The binder covers a stretch of β-sheet on its target, a DRBM domain-containing protein from Russulaceae, together with an adjoining loop. The exposed strands offer backbone for hydrogen bonding and a mixture of nonpolar, polar and charged side chains. The binder is a nanobody of 118 residues, numbered sequentially along the chain rather than by an antibody scheme. Every structure and effect described here is computed, so each verdict rests on a prediction and none on an experiment.

Target sequence: MADRDYPVVLNNLLQNHPSGNLSHNLHYTFTQEGPDNKATHIATAIYRGNPYGVGRGTSKSAARKNAAKATYEEFSRDGVPGTQA

Starting binder sequence: QVQLQESGGGLVQAGGSLRLSCAASAALSDLIIVGWYRQAPGKERAAAAAAFSNGGTIAADSVKGRFTISRDNAKNTVYLQMNSLKPEDTAVYYCAAYFRYTSSYFYWGQGTQVTVSS

Here is the predicted structure of the unmutated complex.
């Protein structure tokens, strides 16, 4: 079962966008919840200073993958923010 | 589905203060991330301040020391205290929040207008 590398997939969507390379607008922020030894990591994709997809996981890497997946799905469905007419 | 409703905007003189409210339809014990975002005429919406359930906060450089986020869990309401207001703070202010166990995206309010006159 292929587990798409959604941080790369999302970066490629932005990097190769017809409006030009938009990938520099994307960053991830992290927080966590729960007891120290059982924390759930929470990643948020920030695009042009605004929050979009949120992902949860047992590591920052897993949380980022899930945040990127949610963001990619939203941008694919609705367009990349700031590029719609 | 979570609904957010902002209130408390209005017209204020430069140097004045306002407190914005963001009432949530979900319990704030499930609130993980909350932020206030603002959009001035002709500009992109941008973050002003945010708070995290673990106690962390961030603020844009332009509002540091002037804006403070607080909450009242009994009323399911988040507040933005805005002090020493300047004309450049004029914008529509939105609250946006991520709640545990609801979705993989932020819920947004419809916005409240803040106008700061000289």
């Amino acid at each position: 079962m292929a587990d798409r590398d959604y941080p790369v997939v999302l970066n490629n969507l932005l990097q190769n966008h017809p409006s030009g390379n938009l990938s520099h607008n994307l960053h991830y922020t992290f927080t966590q919840e729960g007891p120290d030894n059982k924390a759930t990591h929470i990643a948020t994709a920030i695009y042009r200073g605004n929050p979009y997809g949120v992902g949860r996981g047992t590591s920052k890497s897993a949380a980022r993958k899930n945040a990127a997946k949610a963001t990619y799905e939203e941008f694919s469905r609705d367009g990349v923010p700031g590029t719609q007419a | 589905q979570v609904q957010l409703q902002e209130s408390g905007g209005g017209l204020v003189q430069a140097g004045g203060s306002l407190r914005l409210s963001c009432a949530a339809s979900a319990a704030l014990s499930d609130l993980i991330i909350v932020g206030w975002y603002r959009q001035a005429p002709g500009k992109e919406r941008a973050a002003a301040a945010a708070a995290f359930s673990n106690g962390g906060t961030i603020a844009a450089d332009s509002v540091k020391g002037r804006f403070t986020i607080s909450r009242d869990n009994a009323k399911n309401t988040v507040y933005l205290q805005m002090n020493s207001l300047k004309p450049e703070d004029t914008a529509v202010y939105y609250c946006a929040a991520y709640f545990r166990y609801t979705s993989s995206y932020f819920y947004w309010g419809q916005g409240t207008q803040v106008t700061v006159s000289s």

In the starting model, the binder's framework meets one end of this surface. Tyr37 rests against the target's Asn50 and Pro51, Trp108 also lies on Pro51, Glu44 forms a salt bridge with Arg48, and Arg45 hydrogen-bonds to Asn50. From CDR3, Tyr98 contacts the target's Val54, Phe106 spans Thr44, Pro51 and Val54, Ser104 makes a backbone-to-backbone hydrogen bond with Val54, and Arg100 pairs with Glu33. Asn54 of CDR2 hydrogen-bonds to the target's Thr31. Each variant is built on the working design, the best so far, and compared with it.

Against the target, V34I makes for a worse predicted binder. Val34, in CDR1, has no persistent contact with the target, yet with isoleucine there the complex cannot be modelled with confidence. The contacts do not explain this, though the extra methyl group may disturb the nanobody's own packing.

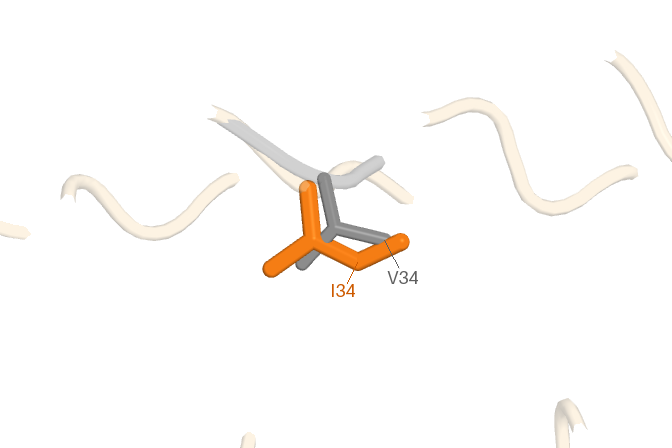
V34I is shown with the old side chain in gray and the new one in orange; target residues, blue in these close-ups, are too distant to be drawn here. The close-ups each come from a single predicted structure, whose polar contacts are dashed; the discussion ignores those that don't recur across predictions.

Incorporating I32R/N54T is expected to reduce affinity sharply. Ile32 of CDR1 grazes the target's Thr31, Glu33 and Ile42, while the binder's Asn54 hydrogen-bonds to Thr31. The variant has no reliable placement. A long, charged arginine may fit poorly beside Ile42, or the shorter threonine may miss the hydrogen bond, but the two effects cannot be separated.

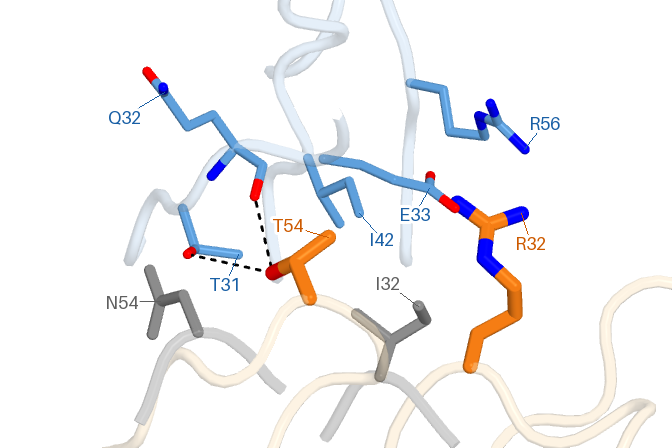
I32R/N54T is shown with the target's Thr31, Gln32, Glu33, Ile42 and Arg56.

The F52Y variant is assessed next, and its predicted binding is stronger than that of the working design. Phe52 of CDR2 only brushes the target's Thr31, whereas tyrosine settles against it. The swap keeps the aromatic ring and adds a hydroxyl, which plausibly suits a partly polar neighbour such as threonine. F52Y is carried forward.

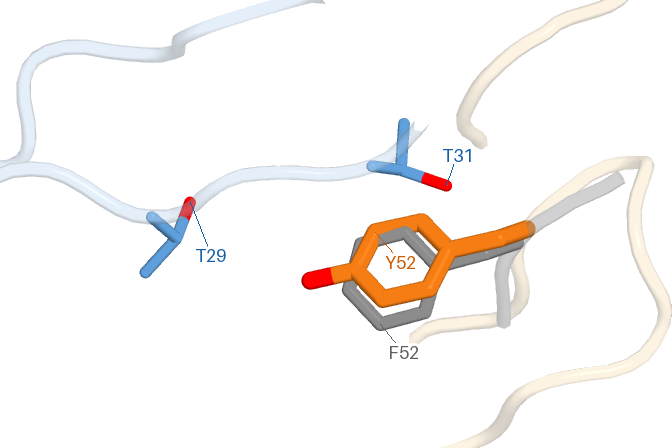
F52Y is shown with the target's Thr29 and Thr31.

With Y52E/S104T, the binder is modelled to hold the target more loosely. The binder's Tyr52 had lain against Thr31, and Ser104 had bonded to the backbone of Val54. In a shifted pose, Glu52 instead hydrogen-bonds to the target's His17 and Thr83, and Thr104 makes a backbone hydrogen bond to Asn12. The binder's Arg100 also moves away from the like charge of the target's Arg56, but neither this relief nor the new bonds appear to repay the loss of the original fit.

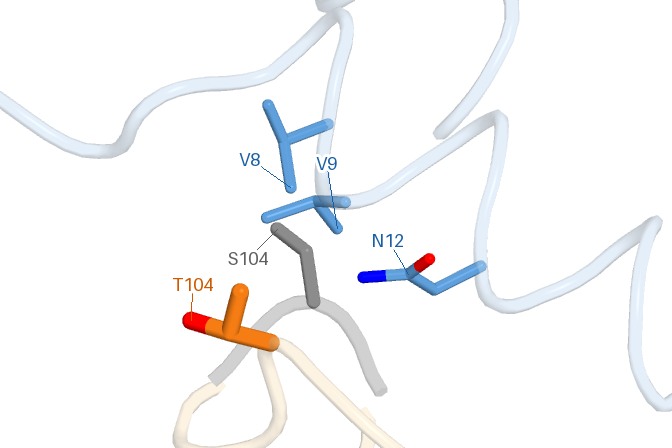
S104T is shown near the target's Val8, Val9 and Asn12, with the old binder laid onto the new pose.

Once I32H/F106D is in the sequence, computed affinity is much lower. Ile32 had lightly touched the target's Glu33 and Ile42, and Phe106 had covered Thr44, Pro51 and Val54. No dependable pose remains. Placing a carboxylate on that largely nonpolar patch is a likely cost, since it would shed water without gaining a charged partner, although the histidine may contribute too.

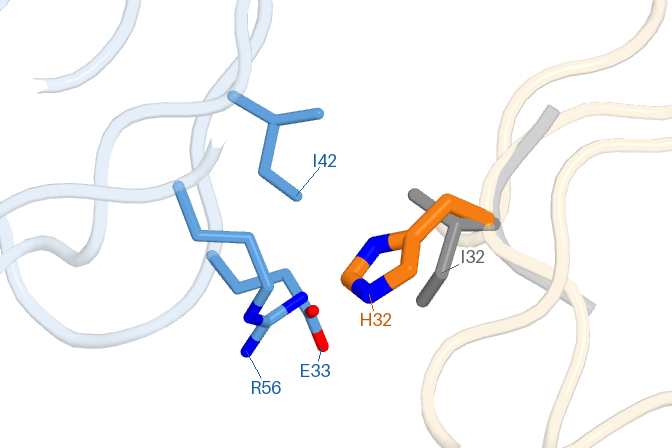
I32H is shown with the target's Glu33, Ile42 and Arg56, the variant being laid onto the earlier design's pose.

Y52N/F106L makes for a far worse binder in the prediction. It removes both the ring on the target's Thr31 and the ring over Thr44, Pro51 and Val54, and the binder's position becomes uncertain. Leucine stays hydrophobic but lacks phenylalanine's broad, flat face, while asparagine is small and polar. Either loss could be responsible.

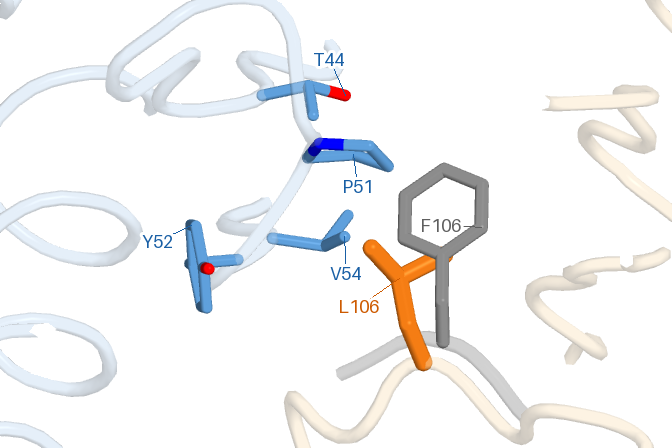
F106L is shown with the target's Thr44, Pro51, Tyr52 and Val54.

Incorporating G56N/Y105R is predicted to boost affinity. Position 56 of CDR2 makes no lasting contact as glycine or asparagine, and Arg105 of CDR3 skims the target's Tyr52, Val54 and Glu74 just as Tyr105 did. A positive charge near Glu74 could be favourable, but no salt bridge appears, and the contacts leave the gain unexplained. Both swaps join the working design.

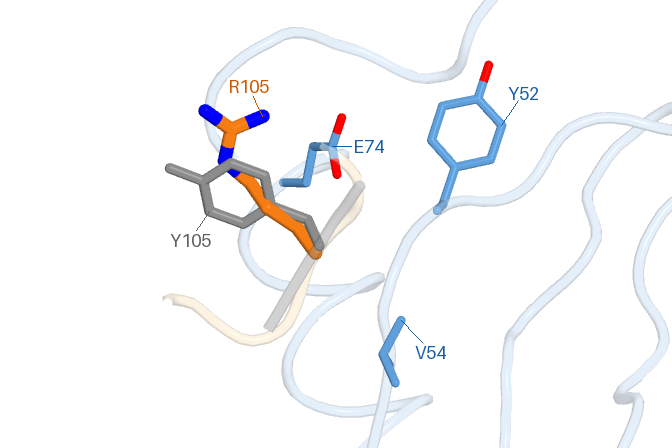
Y105R is shown with the target's Tyr52, Val54 and Glu74.

For the S104G/F106M variant, modelled binding is much weaker than that of the working design. Ser104 had supplied the backbone bond to the target's Val54, with Phe106 covering the patch beside it, and the variant cannot be placed reliably. Glycine can still make backbone bonds but may loosen the loop, and flexible methionine may be a poor substitute for a rigid ring.

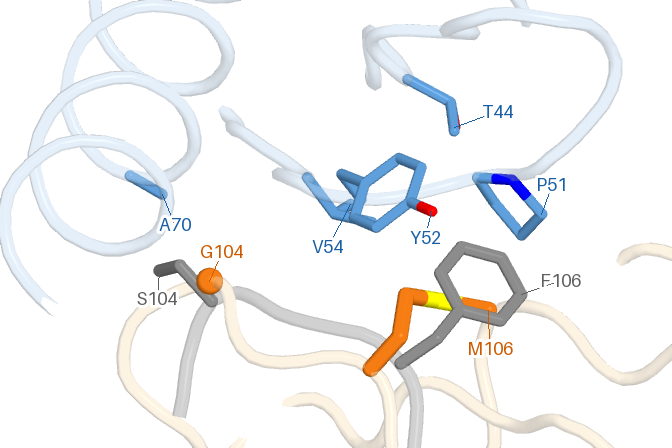
S104G/F106M is shown with the target's Thr44, Pro51, Tyr52, Val54 and Ala70.

With R100N/S104M, the binder is expected to bind far more loosely. Arg100 had formed a salt bridge with the target's Glu33 despite the nearby Arg56, and Ser104 had paired with Val54. The model now finds no convincing arrangement. Asparagine gives up both charge and reach, while methionine may crowd the backbone pairing.

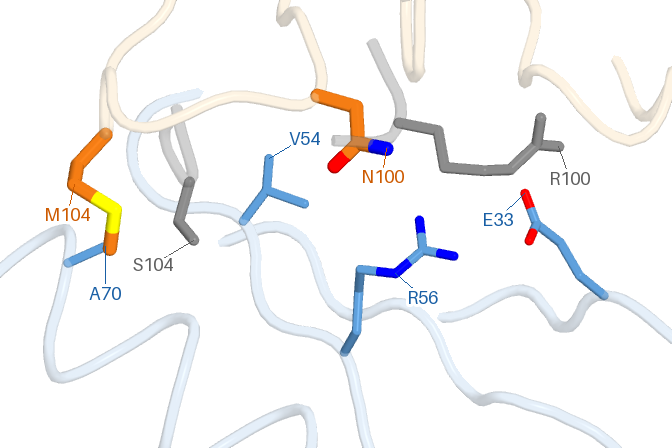
R100N/S104M is shown with the target's Glu33, Val54, Arg56 and Ala70.

Once Y52L is in the sequence, predicted affinity is much lower. The binder's tyrosine had rested on the target's Thr31, and leucine leaves no well-defined complex. Because this swap comes alone, it shows that hydrophobicity at position 52 is not enough in this design. The shape of the side chain probably matters.

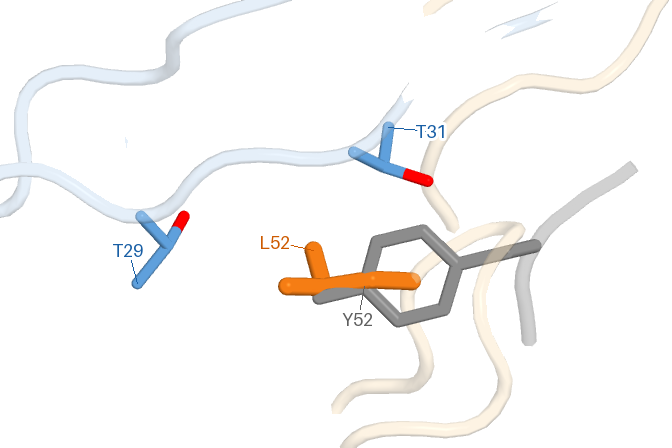
Y52L is shown with the target's Thr29 and Thr31.

Against the target, I32V/I33F makes for a much poorer modelled binder. These CDR1 isoleucines make only glancing contacts, Ile32 with the target's Glu33 and Ile42, and Ile33 with Ile42 and Thr44. Shrinking one and enlarging the other nevertheless leaves the pose unresolved. Such light contacts hardly account for so large a loss, which may reflect a change in loop shape.

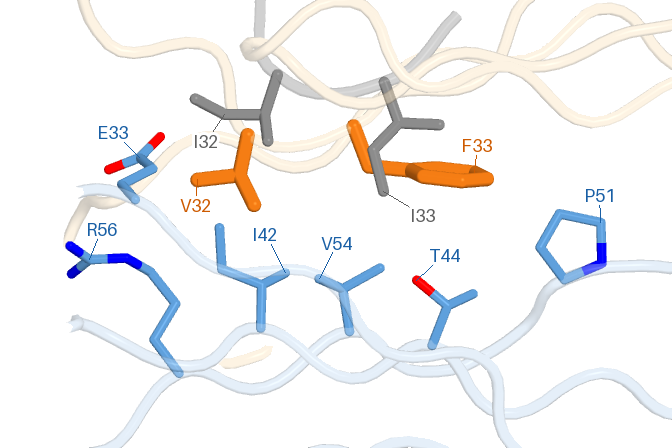
I32V/I33F is shown with the target's Glu33, Ile42, Thr44, Pro51, Val54 and Arg56.

Incorporating I33L/R105P is computed to reduce affinity greatly. Ile33 had been at the fringe of the target's Ile42 and Thr44, and Arg105 at the fringe of its Tyr52, Val54 and Glu74. Again no trustworthy pose emerges. Proline may distort the backbone between the binder's Ser104 and Phe106, though leucine's different branching could also matter.

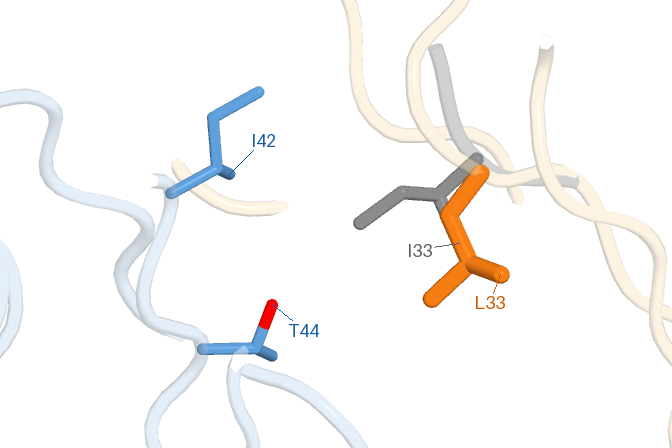
I33L is shown with the target's Ile42 and Thr44, the variant being laid onto the earlier design's pose.

Predicted binding of the Y52P/T102R variant is stronger than that of the working design. Proline lies against the target's Thr31 as tyrosine did, and position 102 of CDR3 has no steady partner before or after. The pose shifts, bringing the binder's Ile32 against Ile42 and Arg56, and its Ile58 against Thr31. It gives up Arg45's backbone bond to Asn50, Arg100's salt bridge with Glu33 and Ser104's bond to Val54. The added packing seems to compensate, although neither swap can be credited alone. Both are carried forward.

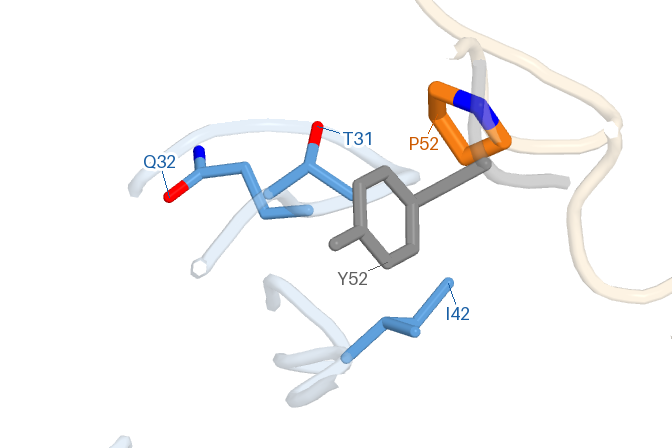
Y52P is shown with the target's Thr31, Gln32 and Ile42, with the old binder laid onto the new pose.

Once P52Y/S103G is introduced, the binder is predicted to bind more tightly. Tyrosine takes over from proline on the target's Thr31, while position 103 makes no stable contact as serine or glycine. The pose shifts again, losing the new packing of Ile32 and Ile58 but restoring the binder's Arg45, Arg100 and Ser104 interactions with Asn50, Glu33 and Val54, respectively. Tyrosine may favour this arrangement, and glycine may ease the CDR3 turn. This becomes the working design, with Arg102 retained.

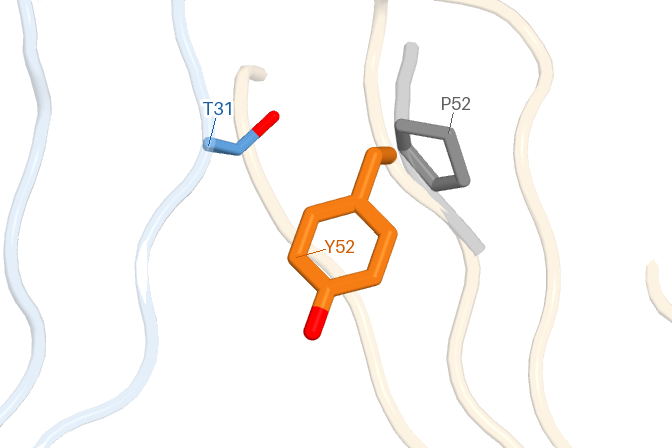
P52Y is shown with the target's Thr31, with the old binder laid onto the new pose.

With F99Y/Y101S in the sequence, expected affinity is much lower. Position 99 stays off the target, and serine loses Tyr101's faint contact with the target's Arg56. Elsewhere the binder's Ile32 meets Ile42, Ser53 hydrogen-bonds to Glu33, and Asn54 bonds to the backbone of Gln32, but Ser104's bond to Val54 disappears. The swapped aromatic residues may have helped hold CDR3 in shape, and the added contacts do not offset the change.

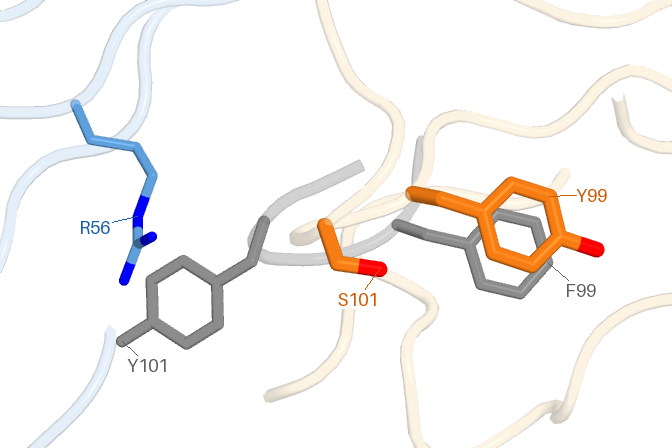
F99Y/Y101S is shown with the target's Arg56.

I33T/F106M makes for a far worse predicted binder. Ile33 had grazed the target's Thr31, Ile42 and Thr44, and Phe106 had covered Thr44, Pro51 and Val54. The variant has no credible pose. As before, replacing Phe106 accompanies a large loss, but the polar threonine may share the responsibility.

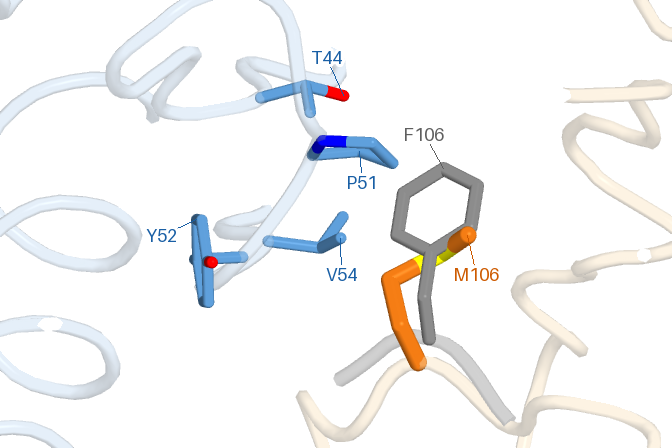
F106M is shown with the target's Thr44, Pro51, Tyr52 and Val54, the variant being laid onto the earlier design's pose.

The best design overall is the one reached with P52Y/S103G, which differs from the start by F52Y/G56N/T102R/S103G/Y105R. Its interface is modelled with confidence, and its predicted binding is far stronger than that of the starting design.

Final binder sequence: QVQLQESGGGLVQAGGSLRLSCAASAALSDLIIVGWYRQAPGKERAAAAAAYSNGNTIAADSVKGRFTISRDNAKNTVYLQMNSLKPEDTAVYYCAAYFRYRGSRFYWGQGTQVTVSS

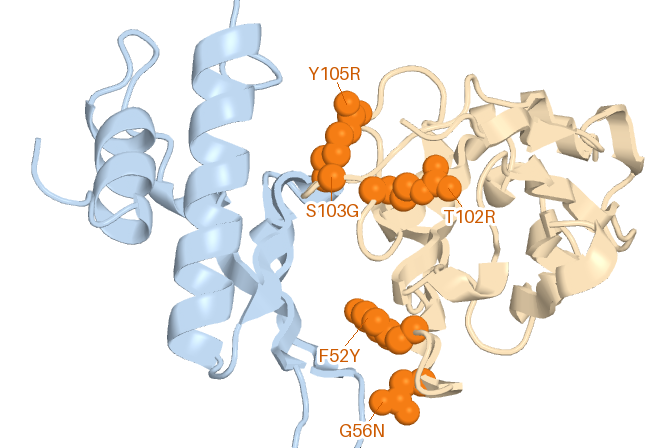
The final complex is shown with the target in pale blue, the binder in pale orange and side chains that differ from the start as orange spheres.

The predictions favor a binder that covers the target's Pro51 and Val54 with aromatic side chains, here Tyr37, Tyr98, Phe106 and Trp108. Around them, the best design keeps acidic Glu44 opposite the target's Arg48, Arg45 bonded to Asn50, basic Arg100 opposite Glu33, and a small serine at 104 whose backbone pairs with Val54. Against the target's Thr31, the favored residue at binder position 52 is tyrosine, which outperforms phenylalanine and leucine; proline succeeds with a companion swap and a shifted pose. Asn56, Arg102, Gly103 and Arg105 accompany predicted gains without firm contacts, and their individual roles are unresolved.

The predictions argue against leucine at binder position 52 and isoleucine at 34. They also discourage replacing Ile32, Ile33, Ser104 or Phe106, altering Phe99 and Tyr101 together, or placing proline at 105, although that evidence comes entirely from paired swaps.